# Side-chain substitutions in an antibody Fv directed at KaiB

This site on the bacterial circadian clock protein KaiB posed a problem of mixed chemistry: helical arginines lay between acidic residues and a small nonpolar patch, so a binder had to accommodate both charges while covering hydrophobic surface.

Target sequence: MSRYRFTLFVAGDTARSQRAYASLRRICRERLGDEFEIELVDVVSEPEKAEAHRILTTPTVLKEHPEPRRRITGDLSDATRVMAALGMEPGWPDLLHPA

Starting Fv: VH: EVQLVQSGAEVKKPGASVKVSCKASGYRIRKHPYYWVRQAPGQGLEWIGEILFLVNYRNFNEKFKSRATLTVDTSTSTAYLELSSLRSEDTAVYYCARENTHDYWGQGTLVTVSS VL: DIQMTQSPSSLSASVGDRVTITCKASQNTGIAVAWFQQKPGKAPKGLIYSASRLQSGVPSRFSGSGSGTDFTLTISSLQPEDFATYYCQQKLGTPKTFGQGTKVEIK

Co-folded model of the target and the binder:
Amino acid sequence: MSRYRFTLFVAGDTARSQRAYASLRRICRERLGDEFEIELVDVVSEPEKAEAHRILTTPTVLKEHPEPRRRITGDLSDATRVMAALGMEPGWPDLLHPA
Amino acid sequence: EVQLVQSGAEVKKPGASVKVSCKASGYRIRKHPYYWVRQAPGQGLEWIGEILFLVNYRNFNEKFKSRATLTVDTSTSTAYLELSSLRSEDTAVYYCARENTHDYWGQGTLVTVSS
Amino acid sequence: DIQMTQSPSSLSASVGDRVTITCKASQNTGIAVAWFQQKPGKAPKGLIYSASRLQSGVPSRFSGSGSGTDFTLTISSLQPEDFATYYCQQKLGTPKTFGQGTKVEIK
């Protein structure tokens, strides 16, 4: 069984970056418990990583694993929107044991 | 594997401050959340707060927010909890922990506050 | 704050007994619940994460179940080394509260 893997791109240590992290982490915790990884990438200090993934705006979340890969940009405060975009909607089969 | 090694026991008077250290592996301290928990003698576990250095994220139990400071020194891979305006009810063992699927805990630091 | 209410607060049991400890959250926590074992003078040790997942190196006699508000830790056949206090913790809300603990004593 493969763990969920996300990359969160932020710009600097701003309040916006902090809220993006907190929002994504809460959504993951509710749906996956601890069966996830979030790699934080600060595009200011690691611009090559942002360029490699064609990141144009922050915050941006990539769901890297499992397939299919998904992406959402902008405000992550709407948990329903974030879950839908990342394929994590409530009422789906057990996310830790996909069919 | 992450190992967390905490500073030694402290004895403080009411009104003083204490700063407990928690040394961890390398650059992993920058990108992983660390949290602090305390346990008063004969009592349960009380979550104090957490820090993620990379984005300067801190989140506190409101009970401690006005007196607790969480910092990280990346050059020494060390997290710190500073608790000010100590009272006798702050006597406890203070633990640091790294948040992950396998939470790694420090060995604990006894802080005794007595007049 | 999300309150975590553990039952029982203490119990006595014999080696080989099945032990069940429950934890009720005051609000939905999804599966963001962990269970810890603590022996006297030691730091807590993780047993169960994500409500039902066994941590590496933990004996298979430990199991967890539940989601939302109701969670259970089960020890299927109690061993002498299982004498300890057990805590649940929710990791969804702030503060990430623990239950008050369940002390398990061997008869």
């Amino acid at each position: 069984m493969s763990r969920y893997r996300f990359t969160l791109f932020v710009a600097g240590d701003t309040a916006r970056s902090q809220r993006a992290y907190a929002s994504l982490r809460r959504i993951c915790r509710e749906r996956l418990g601890d069966e996830f990884e979030i790699e934080l990438v600060d595009v200011v200090s690691e611009p090559e990583k942002a360029e490699a993934h064609r990141i144009l705006t922050t915050p941006t979340v990539l769901k890297e694993h499992p397939e299919p890969r998904r992406r959402i940009t902008g405000d992550l405060s709407d948990a329903t929107r974030v879950m839908a975009a990342l394929g994590m909607e409530p009422g789906w089969p057990d996310l830790l044991h996909p069919a | 594997e992450v190992q967390l090694v905490q500073s030694g026991a402290e004895v403080k008077k009411p009104g003083a401050s204490v700063k407990v250290s928690c040394k961890a592996s390398g650059y992993r301290i920058r990108k992983h959340p660390y949290y602090w928990v305390r346990q008063a003698p004969g009592q349960g576990l009380e979550w104090i707060g957490e820090i993620l250095f990379l984005v300067n994220y801190r989140n506190f139990n409101e009970k401690f927010k006005s007196r607790a400071t969480l910092t990280v020194d990346t050059s020494t891979s060390t997290a710190y909890l500073e608790l000010s305006s100590l009272r006798s009810e702050d006597t406890a063992v203070y633990y640091c922990a790294r948040e992950n699927t396998h939470d790694y805990w420090g060995q604990g630091t006894l802080v005794t506050v007595s007049s | 704050d999300i309150q975590m209410t553990q039952s029982p607060s203490s119990l006595s049991a014999s080696v080989g007994d099945r032990v069940t400890i429950t934890c009720k959250a005051s609000q939905n926590t999804g599966i963001a619940v962990a269970w810890f074992q603590q022996k006297p003078g030691k730091a807590p040790k993780g047993l169960i994460y994500s409500a039902s997942r066994l941590q590496s190196g933990v004996p298979s006699r430990f199991s967890g179940s539940g989601s939302g508000t109701d969670f259970t830790l089960t020890i299927s056949s109690l061993q002498p080394e299982d004498f300890a206090t057990y805590y649940c913790q929710q990791k969804l809300g702030t503060p990430k509260t623990f239950g008050q603990g369940t002390k398990v004593e061997i008869k």

Binder residues are marked HC (heavy chain) or LC (light chain), unmarked residues belong to KaiB, and numbering is sequential along each chain. All structures and substitution effects were inferred by computation rather than measured. Each variant was built on the template, the best design up to that point.

## HC L54P / LC S50I

This change was predicted to hurt binding severely. In the template, HC Leu54 lay against Leu40, and LC Ser50 hydrogen-bonded to the backbone of Leu32 and Asp34. The variant could not be placed reliably. Proline may have distorted CDR-H2, and isoleucine lacked serine's hydroxyl.

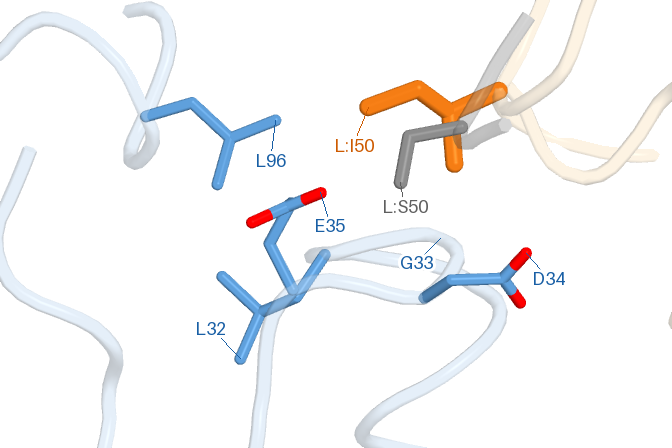
LC S50I near Leu32 and Asp34, with the old side chain gray, the new one orange and target residues blue. Throughout, dashed lines are the polar contacts of just the one model drawn; the text follows the consensus of the predictions, so the two can differ.

## HC L54F / LC G30D / LC Y49E

For predicted binding, these substitutions were highly detrimental, and no dependable pose emerged. LC Tyr49 had contacted Asp34 and Glu35, while LC Gly30 had grazed Glu30. Both new carboxylates therefore risked repulsion, although the phenylalanine's effect could not be separated.

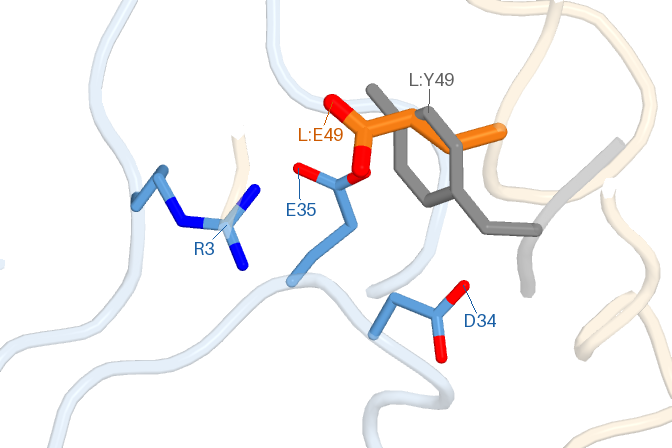
LC Y49E with Arg3, Asp34 and Glu35.

## HC L52A / LC I31E / LC R53T

When these were introduced, modelled binding weakened greatly and the pose shifted. HC Ala52 kept Tyr21 but lost Leu40, and LC Thr53 gave up the salt bridge to Glu35. LC Ile31 had covered Arg31, Leu32 and Gly33 and bonded backbone to backbone with Glu30; LC Glu31 lay against Trp92 instead.

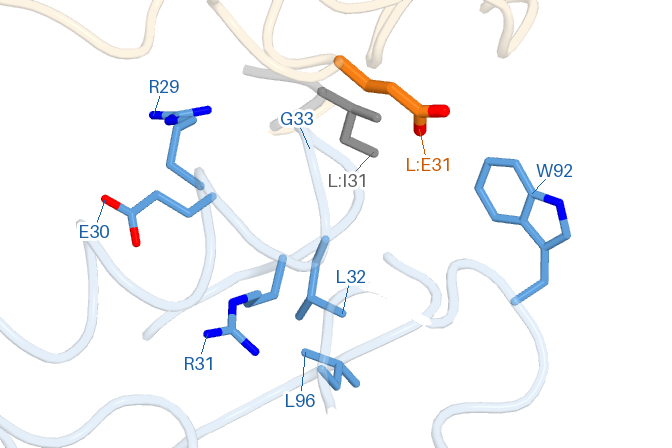
LC I31E with the Arg29–Gly33 segment and Trp92.

## HC K31V / HC E50Q / LC S50R

This combination badly hurt predicted binding and left the pose uncertain. It removed the charges that had paired HC Lys31 with Glu46 and HC Glu50 with Arg25. It also put a long arginine where LC Ser50 had approached the target backbone, possibly causing crowding.

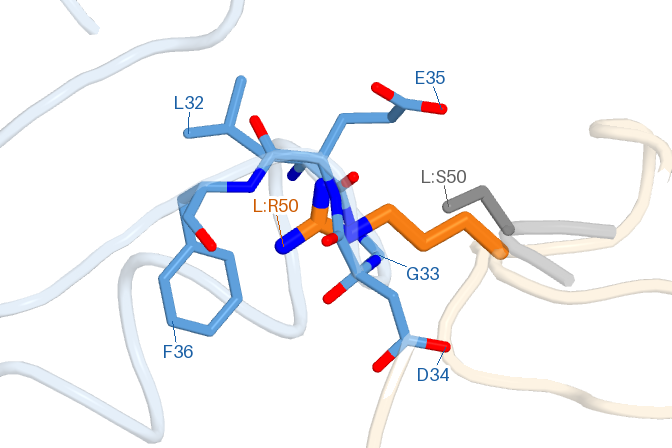
LC S50R, superposed on the template pose, with the Leu32–Phe36 segment.

## LC S50L/L92D

In terms of computed binding, this pair was strongly detrimental. No reliable geometry was obtained. Leucine could not reproduce the side-chain hydrogen bonding of LC Ser50. LC Leu92 had rested on Arg26, Arg29 and Glu30, where aspartate offered less nonpolar surface and may have repelled the glutamate.

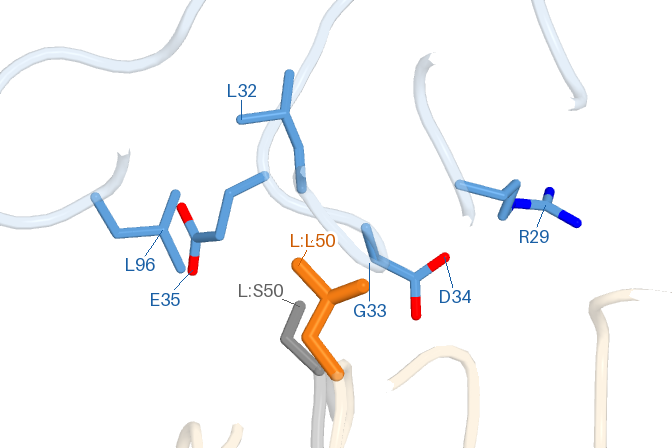
LC S50L, superposed on the template pose, with Leu32, Gly33 and Asp34.

## HC P33Y / LC K91R

With these substitutions, predicted binding fell sharply. HC Tyr33 gained packing against Tyr21 and Arg25 and a hydrogen bond to the latter. LC Arg91 kept the Asp34 salt bridge but brought its charge near Arg29, while HC Lys31 lost Leu40 and Glu46. Repulsion or added bulk may have outweighed the new contacts.

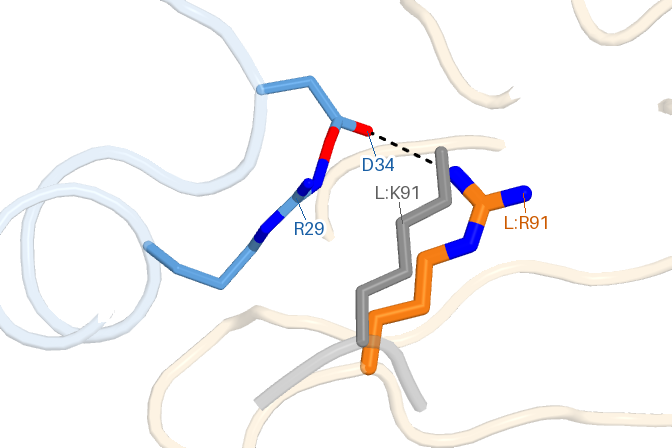
LC K91R with Arg29 and Asp34.

## HC Y57L/T101I

This change was predicted to help binding, and the variant became the template. HC Ile101 packed against Arg3 and Asp34, which threonine had scarcely reached. HC Leu57 retained Gln18 but not tyrosine's contacts with Tyr21 and Ala22; HC Leu54 and HC Val55 now met Tyr21. The new packing plausibly offset the loss of HC Lys31's bonds.

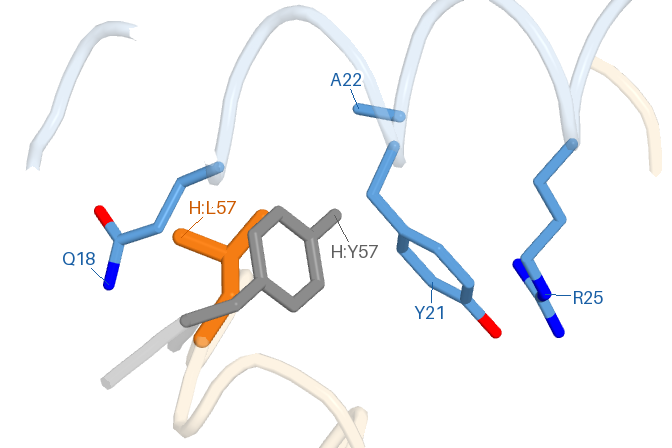
HC Y57L with Gln18, Tyr21 and Ala22.

## HC P33V/N56G/R58K

For modelled binding, these substitutions were beneficial, and all were carried forward. HC Val33 packed against Tyr21, whereas proline had only brushed Arg25. HC Gly56 preserved the backbone hydrogen bond to Gln18, and HC position 58 made no persistent contact before or after. HC Lys31 recovered Leu40 and Glu46 and added a salt bridge to Glu39, suggesting better-seated loops.

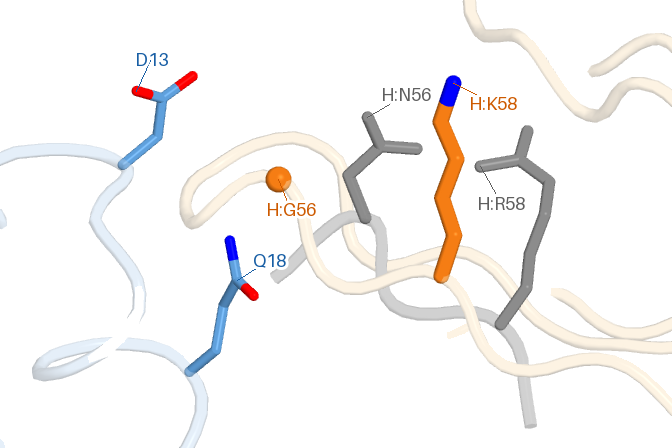
HC N56G/R58K with Asp13 and Gln18.

## LC Y49N/K96Y

When this pair was introduced, predicted binding improved, giving a new template. LC Lys96 had held a positive charge near Arg25 and Arg29; LC Tyr96 hydrogen-bonded to both and lay against Arg25. Relief of repulsion was a likely contributor, but LC Y49N, which moved a contact from Glu35 to Asp34, may also have mattered.

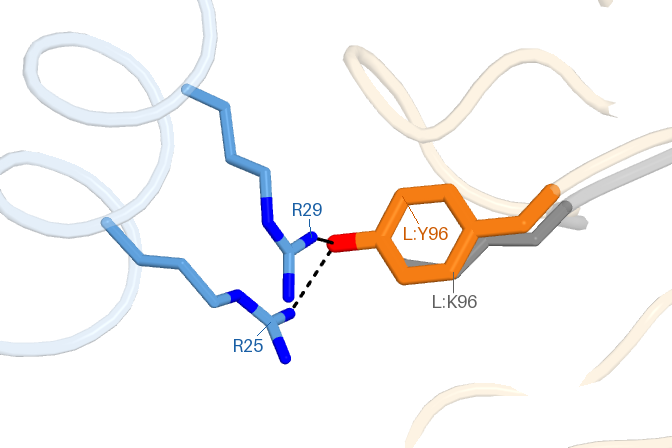
LC K96Y with Arg25 and Arg29.

## HC G56N / LC R53K

This change was about neutral for predicted binding and was not retained. HC Asn56 made the same Gln18 bond as glycine, as expected for a backbone interaction. LC Lys53 exchanged arginine's contacts with Leu96 and His97 for a Glu35 salt bridge, apparently an even trade.

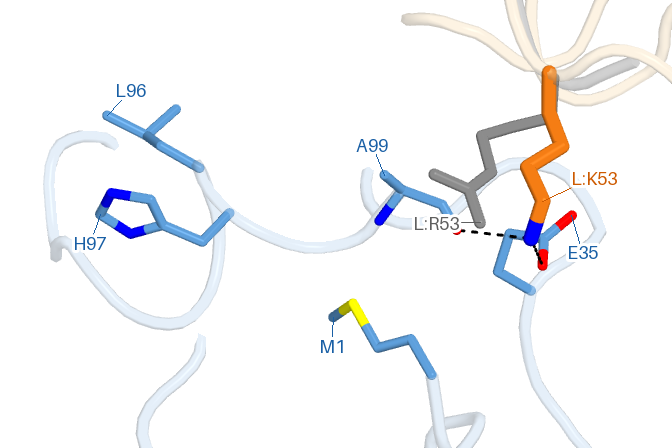
LC R53K with Glu35, Leu96 and His97.

## HC I101W / LC R53K / LC K91Q

As far as computed binding went, this set was neutral, and the template stood. HC Trp101 rested on Arg3 as isoleucine had. LC Lys53 paired with Glu35 but approached Arg3. LC Gln91 kept the backbone bond to Arg29 while shedding both the Asp34 salt bridge and the like-charge contact with Arg29, so gains and losses may have cancelled.

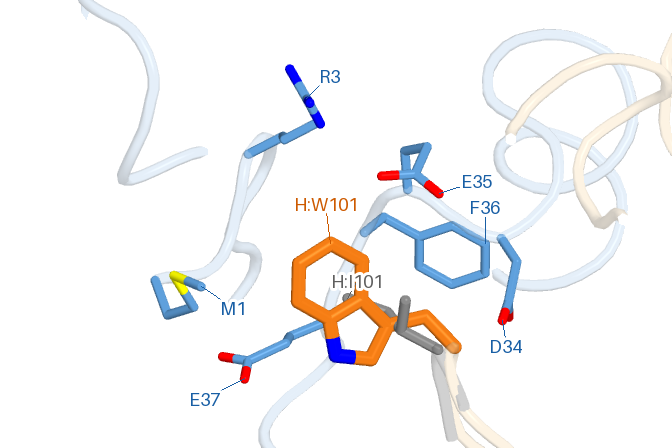
HC I101W with Arg3, Asp34 and Glu35.

## HC L57I / LC I31S

With this pair in place, modelled binding weakened greatly. HC Ile57 preserved leucine's contacts with Gln18 and Tyr21. LC Ser31, however, lost the Glu30 backbone bond and the packing across Arg31, Leu32 and Gly33. The contacts pointed to the light-chain substitution, although it was not tested alone.

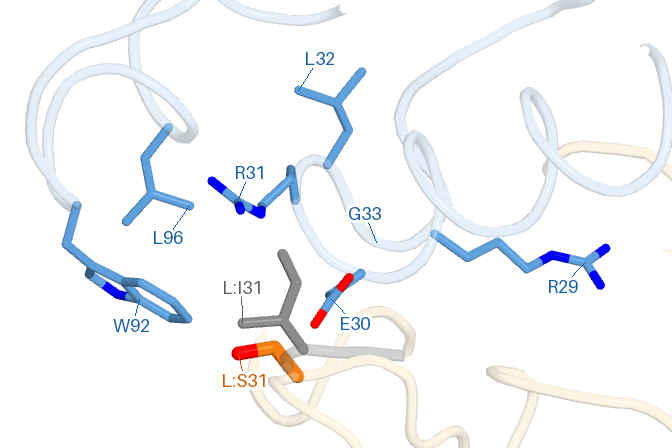
LC I31S with Glu30, Arg31, Leu32 and Gly33.

## HC L57Q / LC N49F

This change was predicted to hurt binding severely. The more polar HC Gln57 retained Gln18 but left Tyr21, and LC Phe49 contacted Glu35 rather than Asp34. HC Lys31 also lost its bonds. Similar shifts had been tolerated in earlier designs, so the contacts did not explain the size of the decline.

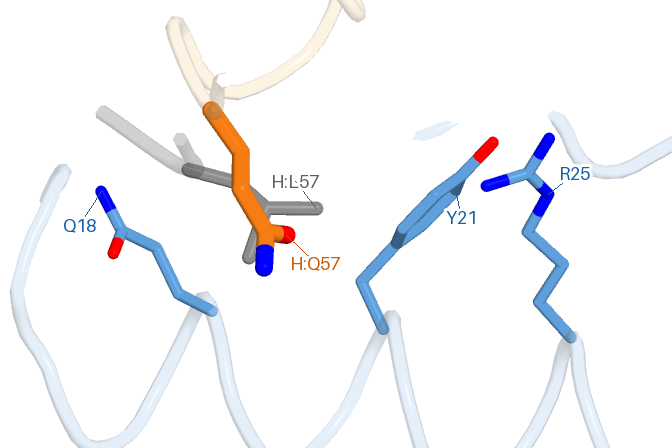
HC L57Q with Gln18, Tyr21 and Arg25.

## HC E50Y / HC L57I / LC A32D

For predicted binding, this combination was highly detrimental, and the complex was poorly defined. Tyrosine removed the charge that had paired HC Glu50 with Arg25, while isoleucine altered the branching beside Gln18 and Tyr21. LC Ala32 had sat against Arg29, where aspartate may have lacked room despite its complementary charge.

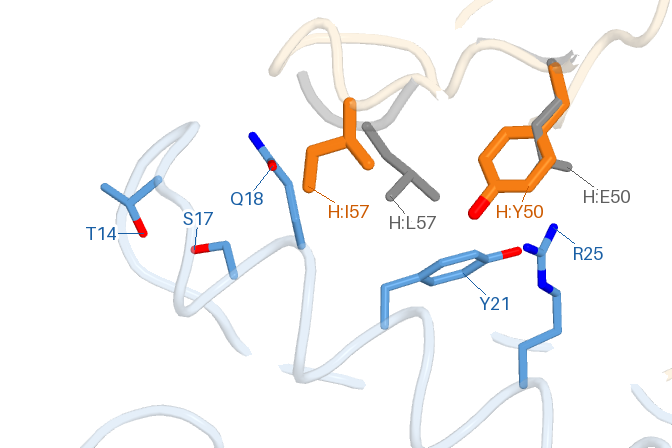
HC E50Y/L57I, superposed on the template pose, with Gln18, Tyr21 and Arg25.

## HC K31W / HC L57S / LC S50K

When these were introduced, computed binding dropped steeply, with no trustworthy pose. Tryptophan could not replace the salt bridge from HC Lys31 to Glu46, and HC Ser57 offered little surface to Gln18 and Tyr21. LC Lys50 was probably too large for serine's place against the Leu32–Asp34 backbone.

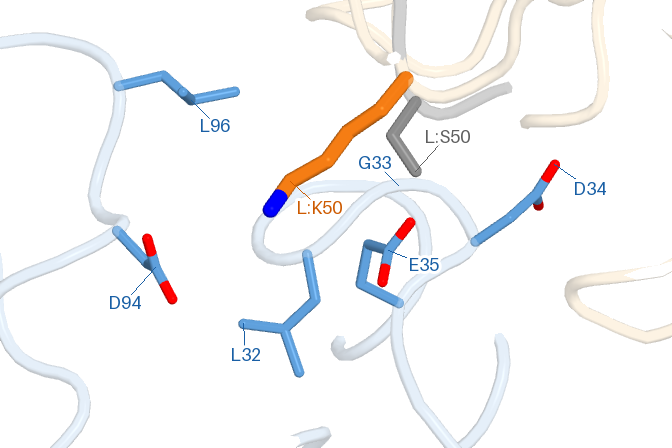
LC S50K with Leu32, Gly33, Asp34 and Glu35.

## HC V55Q / LC T94Q

This change hurt predicted binding. HC Gln55 kept Leu40 but lost valine's packing against Ser17 and Gln18 and its backbone bond to Gln18; HC Lys31 again disengaged. LC position 94 only skimmed Arg25 with either side chain, so the heavy-chain losses seemed the likelier cause.

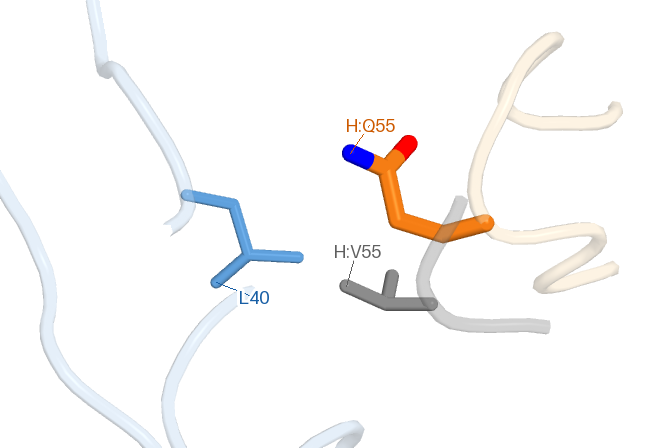
HC V55Q with Leu40, the template superposed on the variant's pose.

## The final design and the preferences of the site

The best design carried HC P33V/N56G/Y57L/R58K/T101I and LC Y49N/K96Y, and was predicted to bind far better than the starting Fv, with a confidently modelled interface.

Final Fv: VH: EVQLVQSGAEVKKPGASVKVSCKASGYRIRKHVYYWVRQAPGQGLEWIGEILFLVGLKNFNEKFKSRATLTVDTSTSTAYLELSSLRSEDTAVYYCARENIHDYWGQGTLVTVSS VL: DIQMTQSPSSLSASVGDRVTITCKASQNTGIAVAWFQQKPGKAPKGLINSASRLQSGVPSRFSGSGSGTDFTLTISSLQPEDFATYYCQQKLGTPYTFGQGTKVEIK

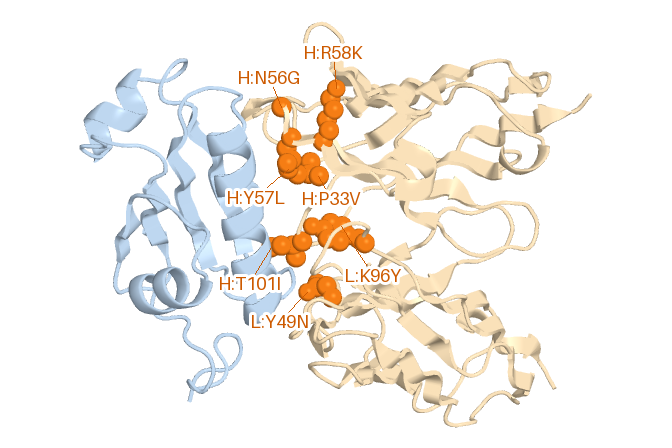
The final complex, with KaiB pale blue, the binder pale orange and side chains that differ from the start as orange spheres.

Around Arg25 and Arg29, the predictions favored carboxylates at HC positions 50 and 99 and a neutral hydrogen-bonding tyrosine at LC position 96. Over Gln18, Tyr21 and Leu40, they favored aliphatic side chains: valine at HC positions 33 and 55 and leucine at HC positions 52, 54 and 57. A hydrophobic residue at HC position 101 covered Arg3. HC Lys31 paired with Glu46, although one variant improved without that bridge.

Along the Arg26–Asp34 stretch, the favored arrangement was nonpolar packing from LC Ile31, LC Ala32 and LC Leu92, with the small hydroxyl of LC Ser50 bonding to the backbone. HC positions 56 and 101 and LC positions 53 and 91 tolerated some variation.

Because substitutions always came in groups, these assignments remained inferences. The predictions disfavored variants that enlarged LC Ser50, made LC Ile31, HC Val55 or HC Leu57 polar, removed the charge of HC Glu50, or added carboxylates beside Glu30, Asp34 and Glu35.